# Mutating a minibinder against a polymerase beta nucleotidyltransferase domain

The binder covers a surface of acidic and hydrophobic strand residues, bordered by loops and helices, on a bacterial polymerase beta nucleotidyltransferase domain-containing protein.

Target sequence: MPFGLPPKIIDAIQAYFKQYPEVECVKVYGSRAMGTEKPGSDIDLAIFSNQDKTILVGKILGELEELSTPYLFDVTDYAKIEHPPLKDHIDRVGKIIYKKK

Starting binder, 88 residues: DEEVLRRLFAFYDKVKTSGKMDEDELDDILAELVVFAEEYEDDARLSRYISEIYELLELFAETDDEDDRFFILRSIASVARRLRRALR

This is the structural model for those sequences.
């Protein structure tokens, strides 16, 4: 299973992000990208947007929590990252879960 | 009664993206967690989550290694998310 997630969960995440044309892609990072996850590990998402759009991380997180899944999410706006170790981690291990066609 | 969790998540988001910690804000959150723990002292599950968050915040403040700081910070957020879900 990609990211240690059932296909139904992956499909739900992809369907969710399709409604936001400003989102160019979404990458999974952290343990689920590295293949070191536990069954209860959080789903860590980095959002890559069109440069001129504000991403409302709190709104996205709240809406993802409403998907009625057992999983917990962390959401980060990639463009807002000033902290080099986090940015380097996402660049090194990040894997696409959603890409705008 | 969940104001401390909102402050904690705001603190987490700022440290995650900037890499910088406000020690006065951390001290305030730690003090609020003590009060929060007293509210739930008879609930072993909630008390354990609150204690874990408190201990991880103290460990984070004392840790200089960036890899260790990264894992500790993510652990804080993970326990805090579980606490928030348990409170619902």
């Amino acid at each position: 299973m990609p990211f240690g997630l059932p296909p139904k969960i992956i499909d739900a995440i992809q369907a969710y992000f399709k409604q936001y044309p400003e989102v160019e892609c979404v990458k999974v990072y952290g343990s689920r990208a590295m293949g070191t996850e536990k069954p209860g590990s959080d789903i860590d998402l980095a959002i890559f947007s069109n440069q001129d759009k504000t991403i409302l991380v709190g709104k996205i997180l709240g809406e993802l929590e409403e998907l009625s899944t057992p999983y917990l999410f962390d959401v980060t706006d990639y463009a807002k990252i000033e902290h080099p170790p986090l940015k380097d981690h996402i660049d090194r291990v990040g894997k696409i879960i959603y890409k705008k066609k | 009664d969940e104001e401390v969790l909102r402050r904690l998540f705001a603190f987490y988001d700022k440290v995650k993206t900037s890499g910088k910690m406000d020690e006065d804000e951390l001290d305030d959150i730690l003090a609020e967690l003590v009060v929060f723990a007293e509210e739930y002292e008879d609930d072993a599950r909630l008390s354990r989550y609150i204690s874990e968050i408190y201990e991880l915040l103290e460990l984070f403040a004392e840790t200089d290694d960036e890899d260790d700081r990264f894992f500790i910070l993510r652990s804080i957020a993970s326990v805090a998310r579980r606490l928030r879900r348990a409170l619902r």

All structures and changes in binding described here are predicted, not measured. Each step mutates the best design so far. Residues belong to the binder unless marked as the target's.

1. What do R82Y and R85K do together in helix 4? Prediction: the design ranks worse. R82 forms a salt bridge with target D42 and hydrogen-bonds to the backbone of target G40, whereas tyrosine keeps only the packing against target L72. K85 gives up arginine's contacts with target P70 and L72 and merely grazes target T69. Either loss could be responsible.

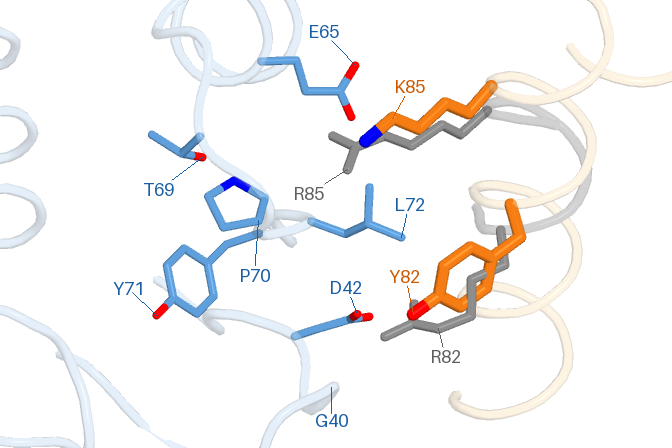
R82Y and R85K near target G40, D42, P70 and L72, with old side chains gray, new ones orange and target residues blue. Each close-up shows one of several predicted models, with close polar atoms joined by dashes; some don't hold up in repeat predictions, and the text doesn't count them.

2. How does the charge reversal R74E fare in helix 4? Prediction: the modelled interface deteriorates. Arginine pairs with target D44, while glutamate has no well-defined placement. This acidic patch probably repels another carboxylate.

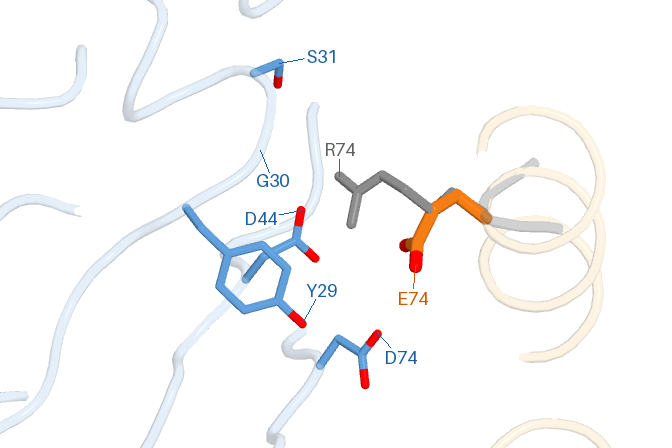
R74E near target Y29, D44 and D74.

3. What follows from combining K16H in helix 1 with R74H? Prediction: the pair is strongly disfavored. K16 forms a salt bridge with target D74, hydrogen-bonds to the target's V75 backbone and T76, and rests against target T76 and L86. R74 pairs with target D44. Neither histidine settles into a clear position, perhaps because each is short and mostly uncharged, but their effects cannot be separated.

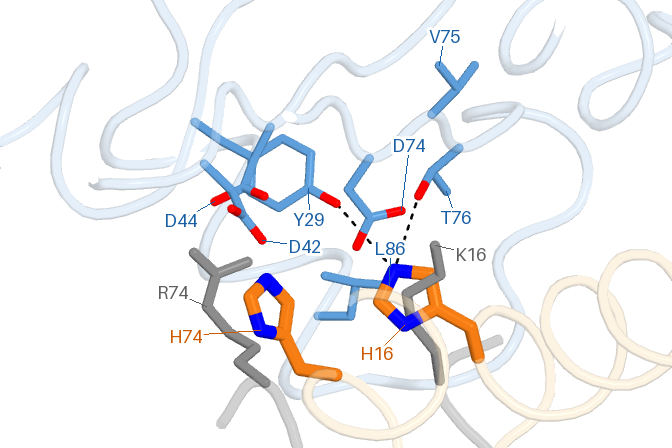
K16H and R74H near target D44, D74, V75 and T76.

4. What happens with D13E in helix 1 and R74K in helix 4? Prediction: the modelled interface improves, and both mutations are carried forward. K74 keeps the salt bridge to target D44 and adds one to target D74, while E66 gains packing against target P85. E13, like aspartate before it, sits near the like charge of target D74. The new contacts may help, though neither mutation is tested alone.

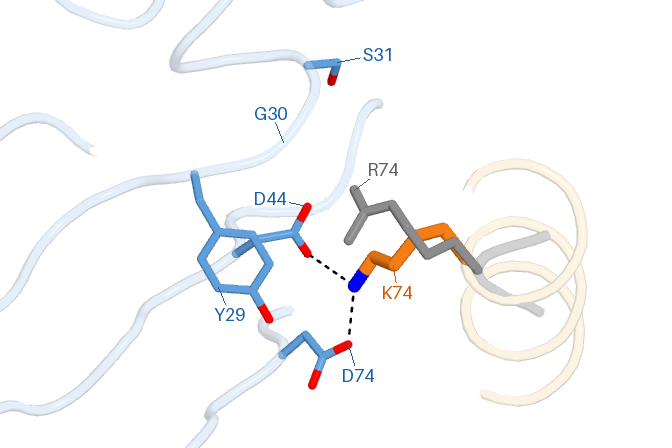
R74K near target Y29, D44 and D74.

5. What is the effect of R81H in helix 4? Prediction: it is deleterious. R81 bridges the charges of target D42 and D74, hydrogen-bonds to the backbone of target F73 and lies along that strand. Histidine retains only contact with target L72, apparently lacking the reach and charge for the rest.

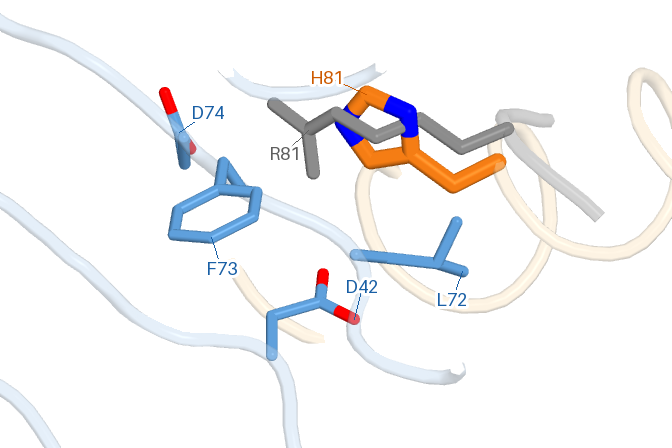
R81H near target D42, L72, F73 and D74.

6. How does K16I compare with the best design so far? Prediction: it ranks far worse. Isoleucine has no amino group to engage target D74, V75 and T76, and it cannot be placed reliably. The site seems to call for lysine's charged tip.

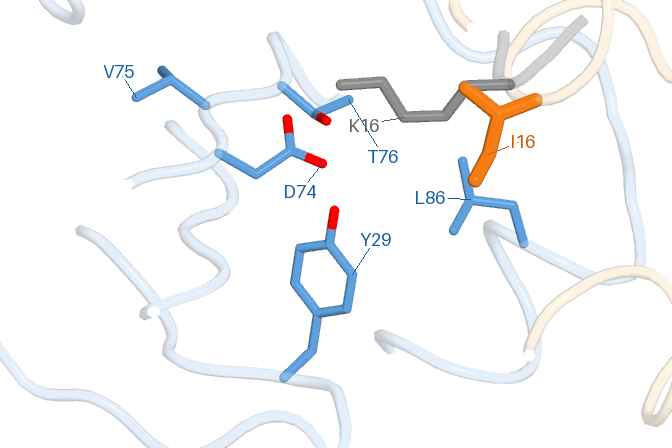
K16I near target D74, V75, T76 and L86.

7. What comes of pairing F70T with R82Y in helix 4? Prediction: the calculation disfavors the pair. The F70 ring sits against target Y29, L86 and H89, while the smaller threonine makes no lasting contact. Y82 again loses the polar links to target G40 and D42. New bonds from K74 to target D42 and from R85 to the target's Y71 backbone apparently fail to compensate.

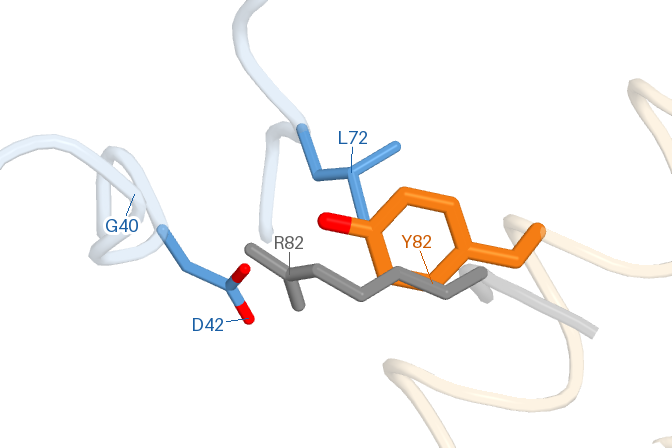
R82Y near target G40, D42 and L72.

8. How does the design respond to F70P? Prediction: it ranks worse. The ring's packing against target Y29, L86 and H89 disappears, E66 leaves target P85, and R82 loses its salt bridge to target D42. Lost hydrophobic contact is a likely cause, and proline may also distort the helix.

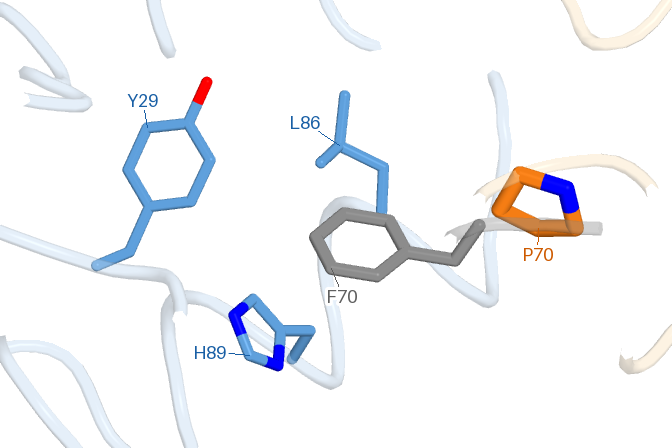
F70P near target Y29, L86 and H89.

9. What does S18T do in helix 1? Prediction: it is neutral, and serine stays. Both side chains only brush target E82 and H83, so the extra methyl group seems to have little to engage.

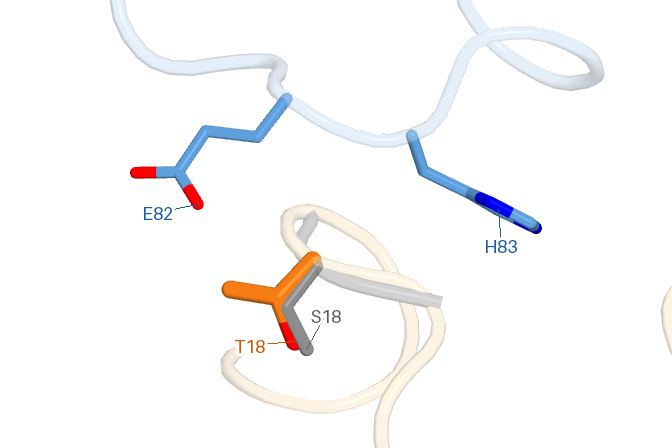
S18T near target E82 and H83.

10. What results from removing a charge with E13I? Prediction: the modelled interface deteriorates. Glutamate lies near the like charge of target D74, whereas isoleucine just reaches target V57. These local contacts do not explain the result, although R82 also loses its salt bridge to target D42, which may contribute.

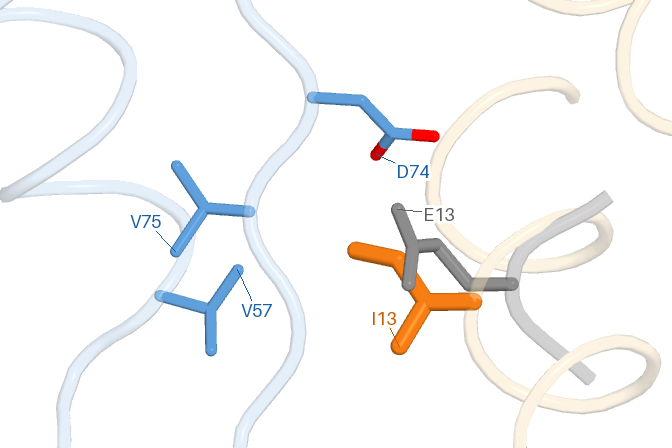
E13I near target V57, D74 and V75.

11. How does R82Y fare alone? Prediction: it is deleterious. Tyrosine still leans on target L72 but drops the bonds to target G40 and D42. K74 picks up a salt bridge to target D42 without rescuing the design, suggesting that arginine's own polar contacts matter.

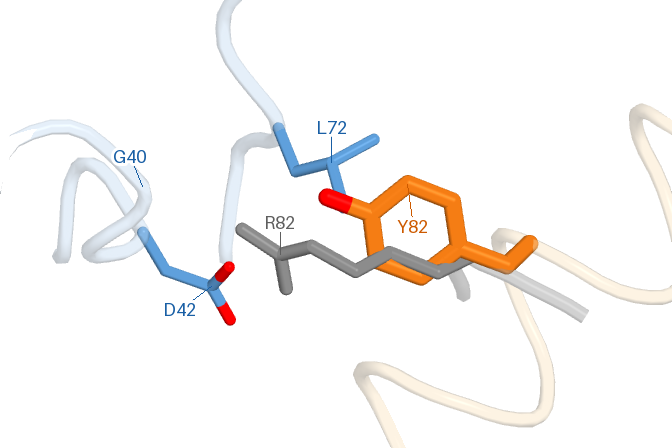
R82Y near target G40, D42 and L72.

12. What is the effect of T17I in helix 1? Prediction: the calculation favors it, and it joins the best design so far. The backbone hydrogen bonds with target E82 and H83 persist, and isoleucine adds packing against target K80 and I81. A larger, nonpolar side chain probably buries more surface while leaving the backbone pairing intact.

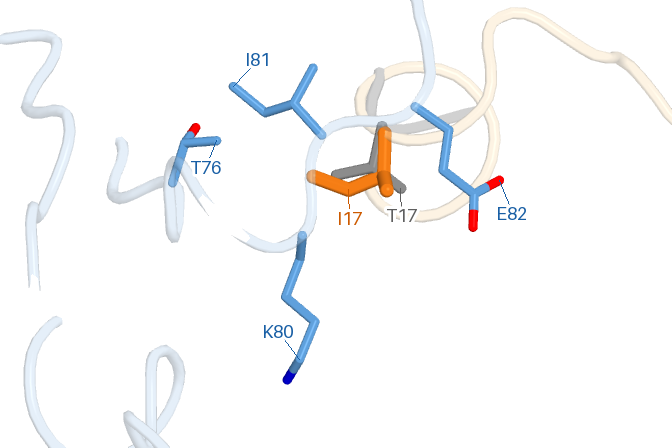
T17I near target K80, I81 and E82.

13. What does S18T do now that its neighbor is I17? Prediction: the design ranks about the same, and the mutation is not kept. Contact with target E82 and H83 remains marginal for either residue.

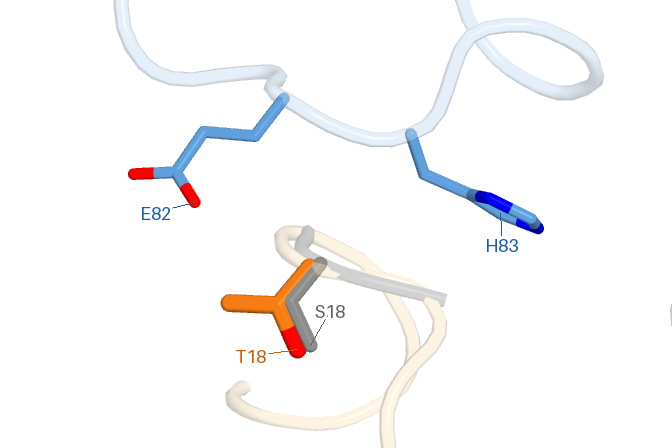
S18T near target E82 and H83.

14. What follows from Y12E in helix 1? Prediction: the modelled interface deteriorates sharply. Tyrosine hydrogen-bonds to target D74 and packs against it, whereas glutamate brings a like charge that presumably repels it. K74 also loses its salt bridge to that aspartate. Gains elsewhere, including a hydrogen bond from S78 to target D42, appear insufficient.

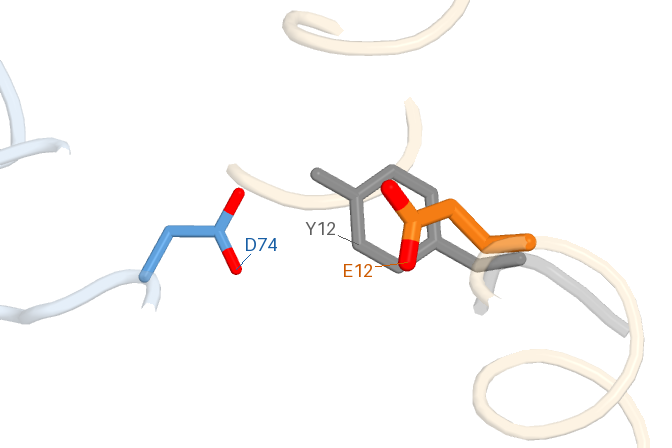
Y12E near target D74.

15. How does A77G fare in helix 4? Prediction: it ranks better and is carried forward. Neither residue touches the target consistently. Elsewhere, F70 gains packing with target L86, and R85 bonds to the target's Y71 backbone. Bonds are lost from E66 to target H83, K74 to target D74 and R81 to target F73. This mixed exchange offers no clear explanation.

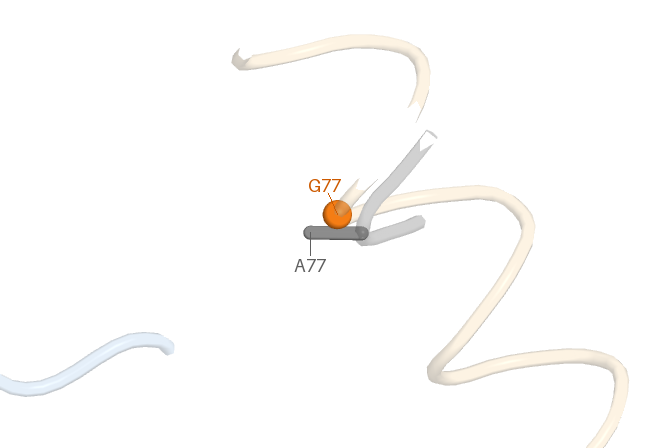
A77G, with no target residue close enough to be drawn.

16. What happens with K16L? Prediction: it is disfavored. Leucine keeps the contact with target L86 but cannot make lysine's polar bonds to target D74, V75 and T76. K74 gains bonds to target Y29 and D74, while R85 loses its hold on the target's P70 and Y71 backbone. Hydrophobic contact alone seems inadequate at binder position 16.

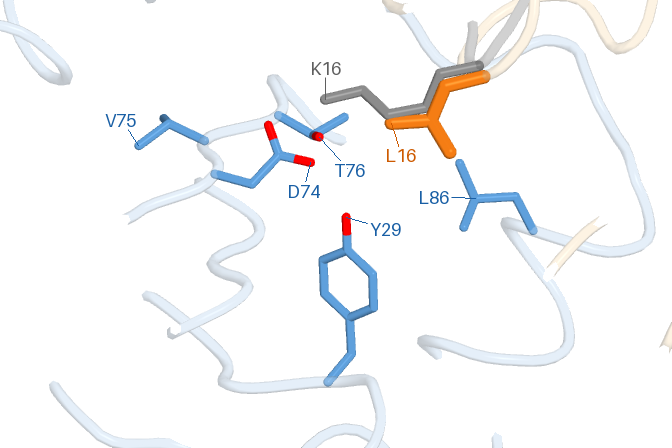
K16L near target D74, V75, T76 and L86.

17. What do S18T and K74M do together? Prediction: the pair is neutral and is not adopted. T18, like serine, skims target E82 and H83. Methionine loses the salt bridge to target D44 and finds no stable replacement, which suggests that a positive charge here is dispensable in this design.

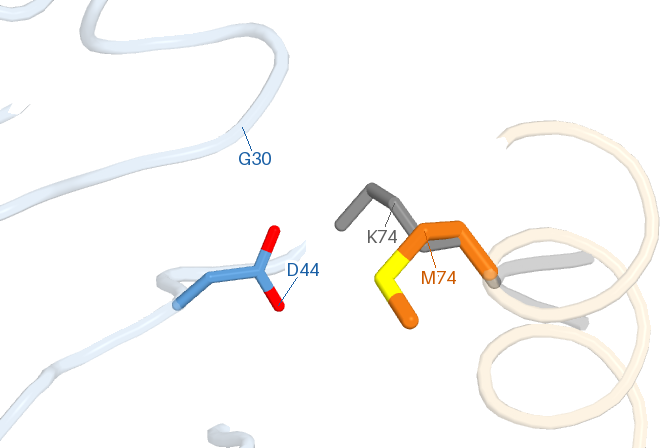
K74M near target G30 and D44.

The best design overall carries D13E, T17I, R74K and A77G. It ranks far better than the start, and its interface is modelled with confidence.

Final sequence: DEEVLRRLFAFYEKVKISGKMDEDELDDILAELVVFAEEYEDDARLSRYISEIYELLELFAETDDEDDRFFILKSIGSVARRLRRALR

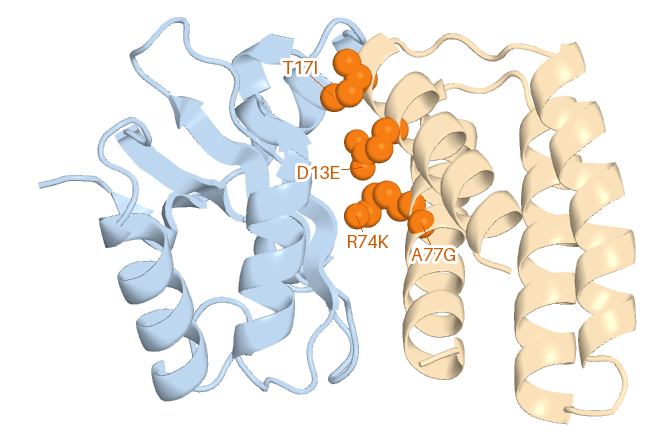
The final complex, with the target pale blue, the binder pale orange and side chains that differ from the start as orange spheres.

The predictions favor a binder that meets the target's acidic D42 and D74 with long cationic side chains and hydrogen-bond donors: K16, R81, R82 and the hydroxyl of Y12. Around these, they favor hydrophobic packing, with I17 against target K80 and I81 and the F70 ring against target L86 and H89. R85 adds bonds to the target backbone, though it is never changed alone. Binder position 18 accepts serine or threonine, position 74 appears to tolerate methionine, and glycine is favored over alanine at 77 for unclear reasons.

The calculations argue against glutamate at binder positions 12 and 74, isoleucine at 13, proline at 70, and trading the charged tips of K16, R81 or R82 for the hydrophobic or aromatic side chains tried here.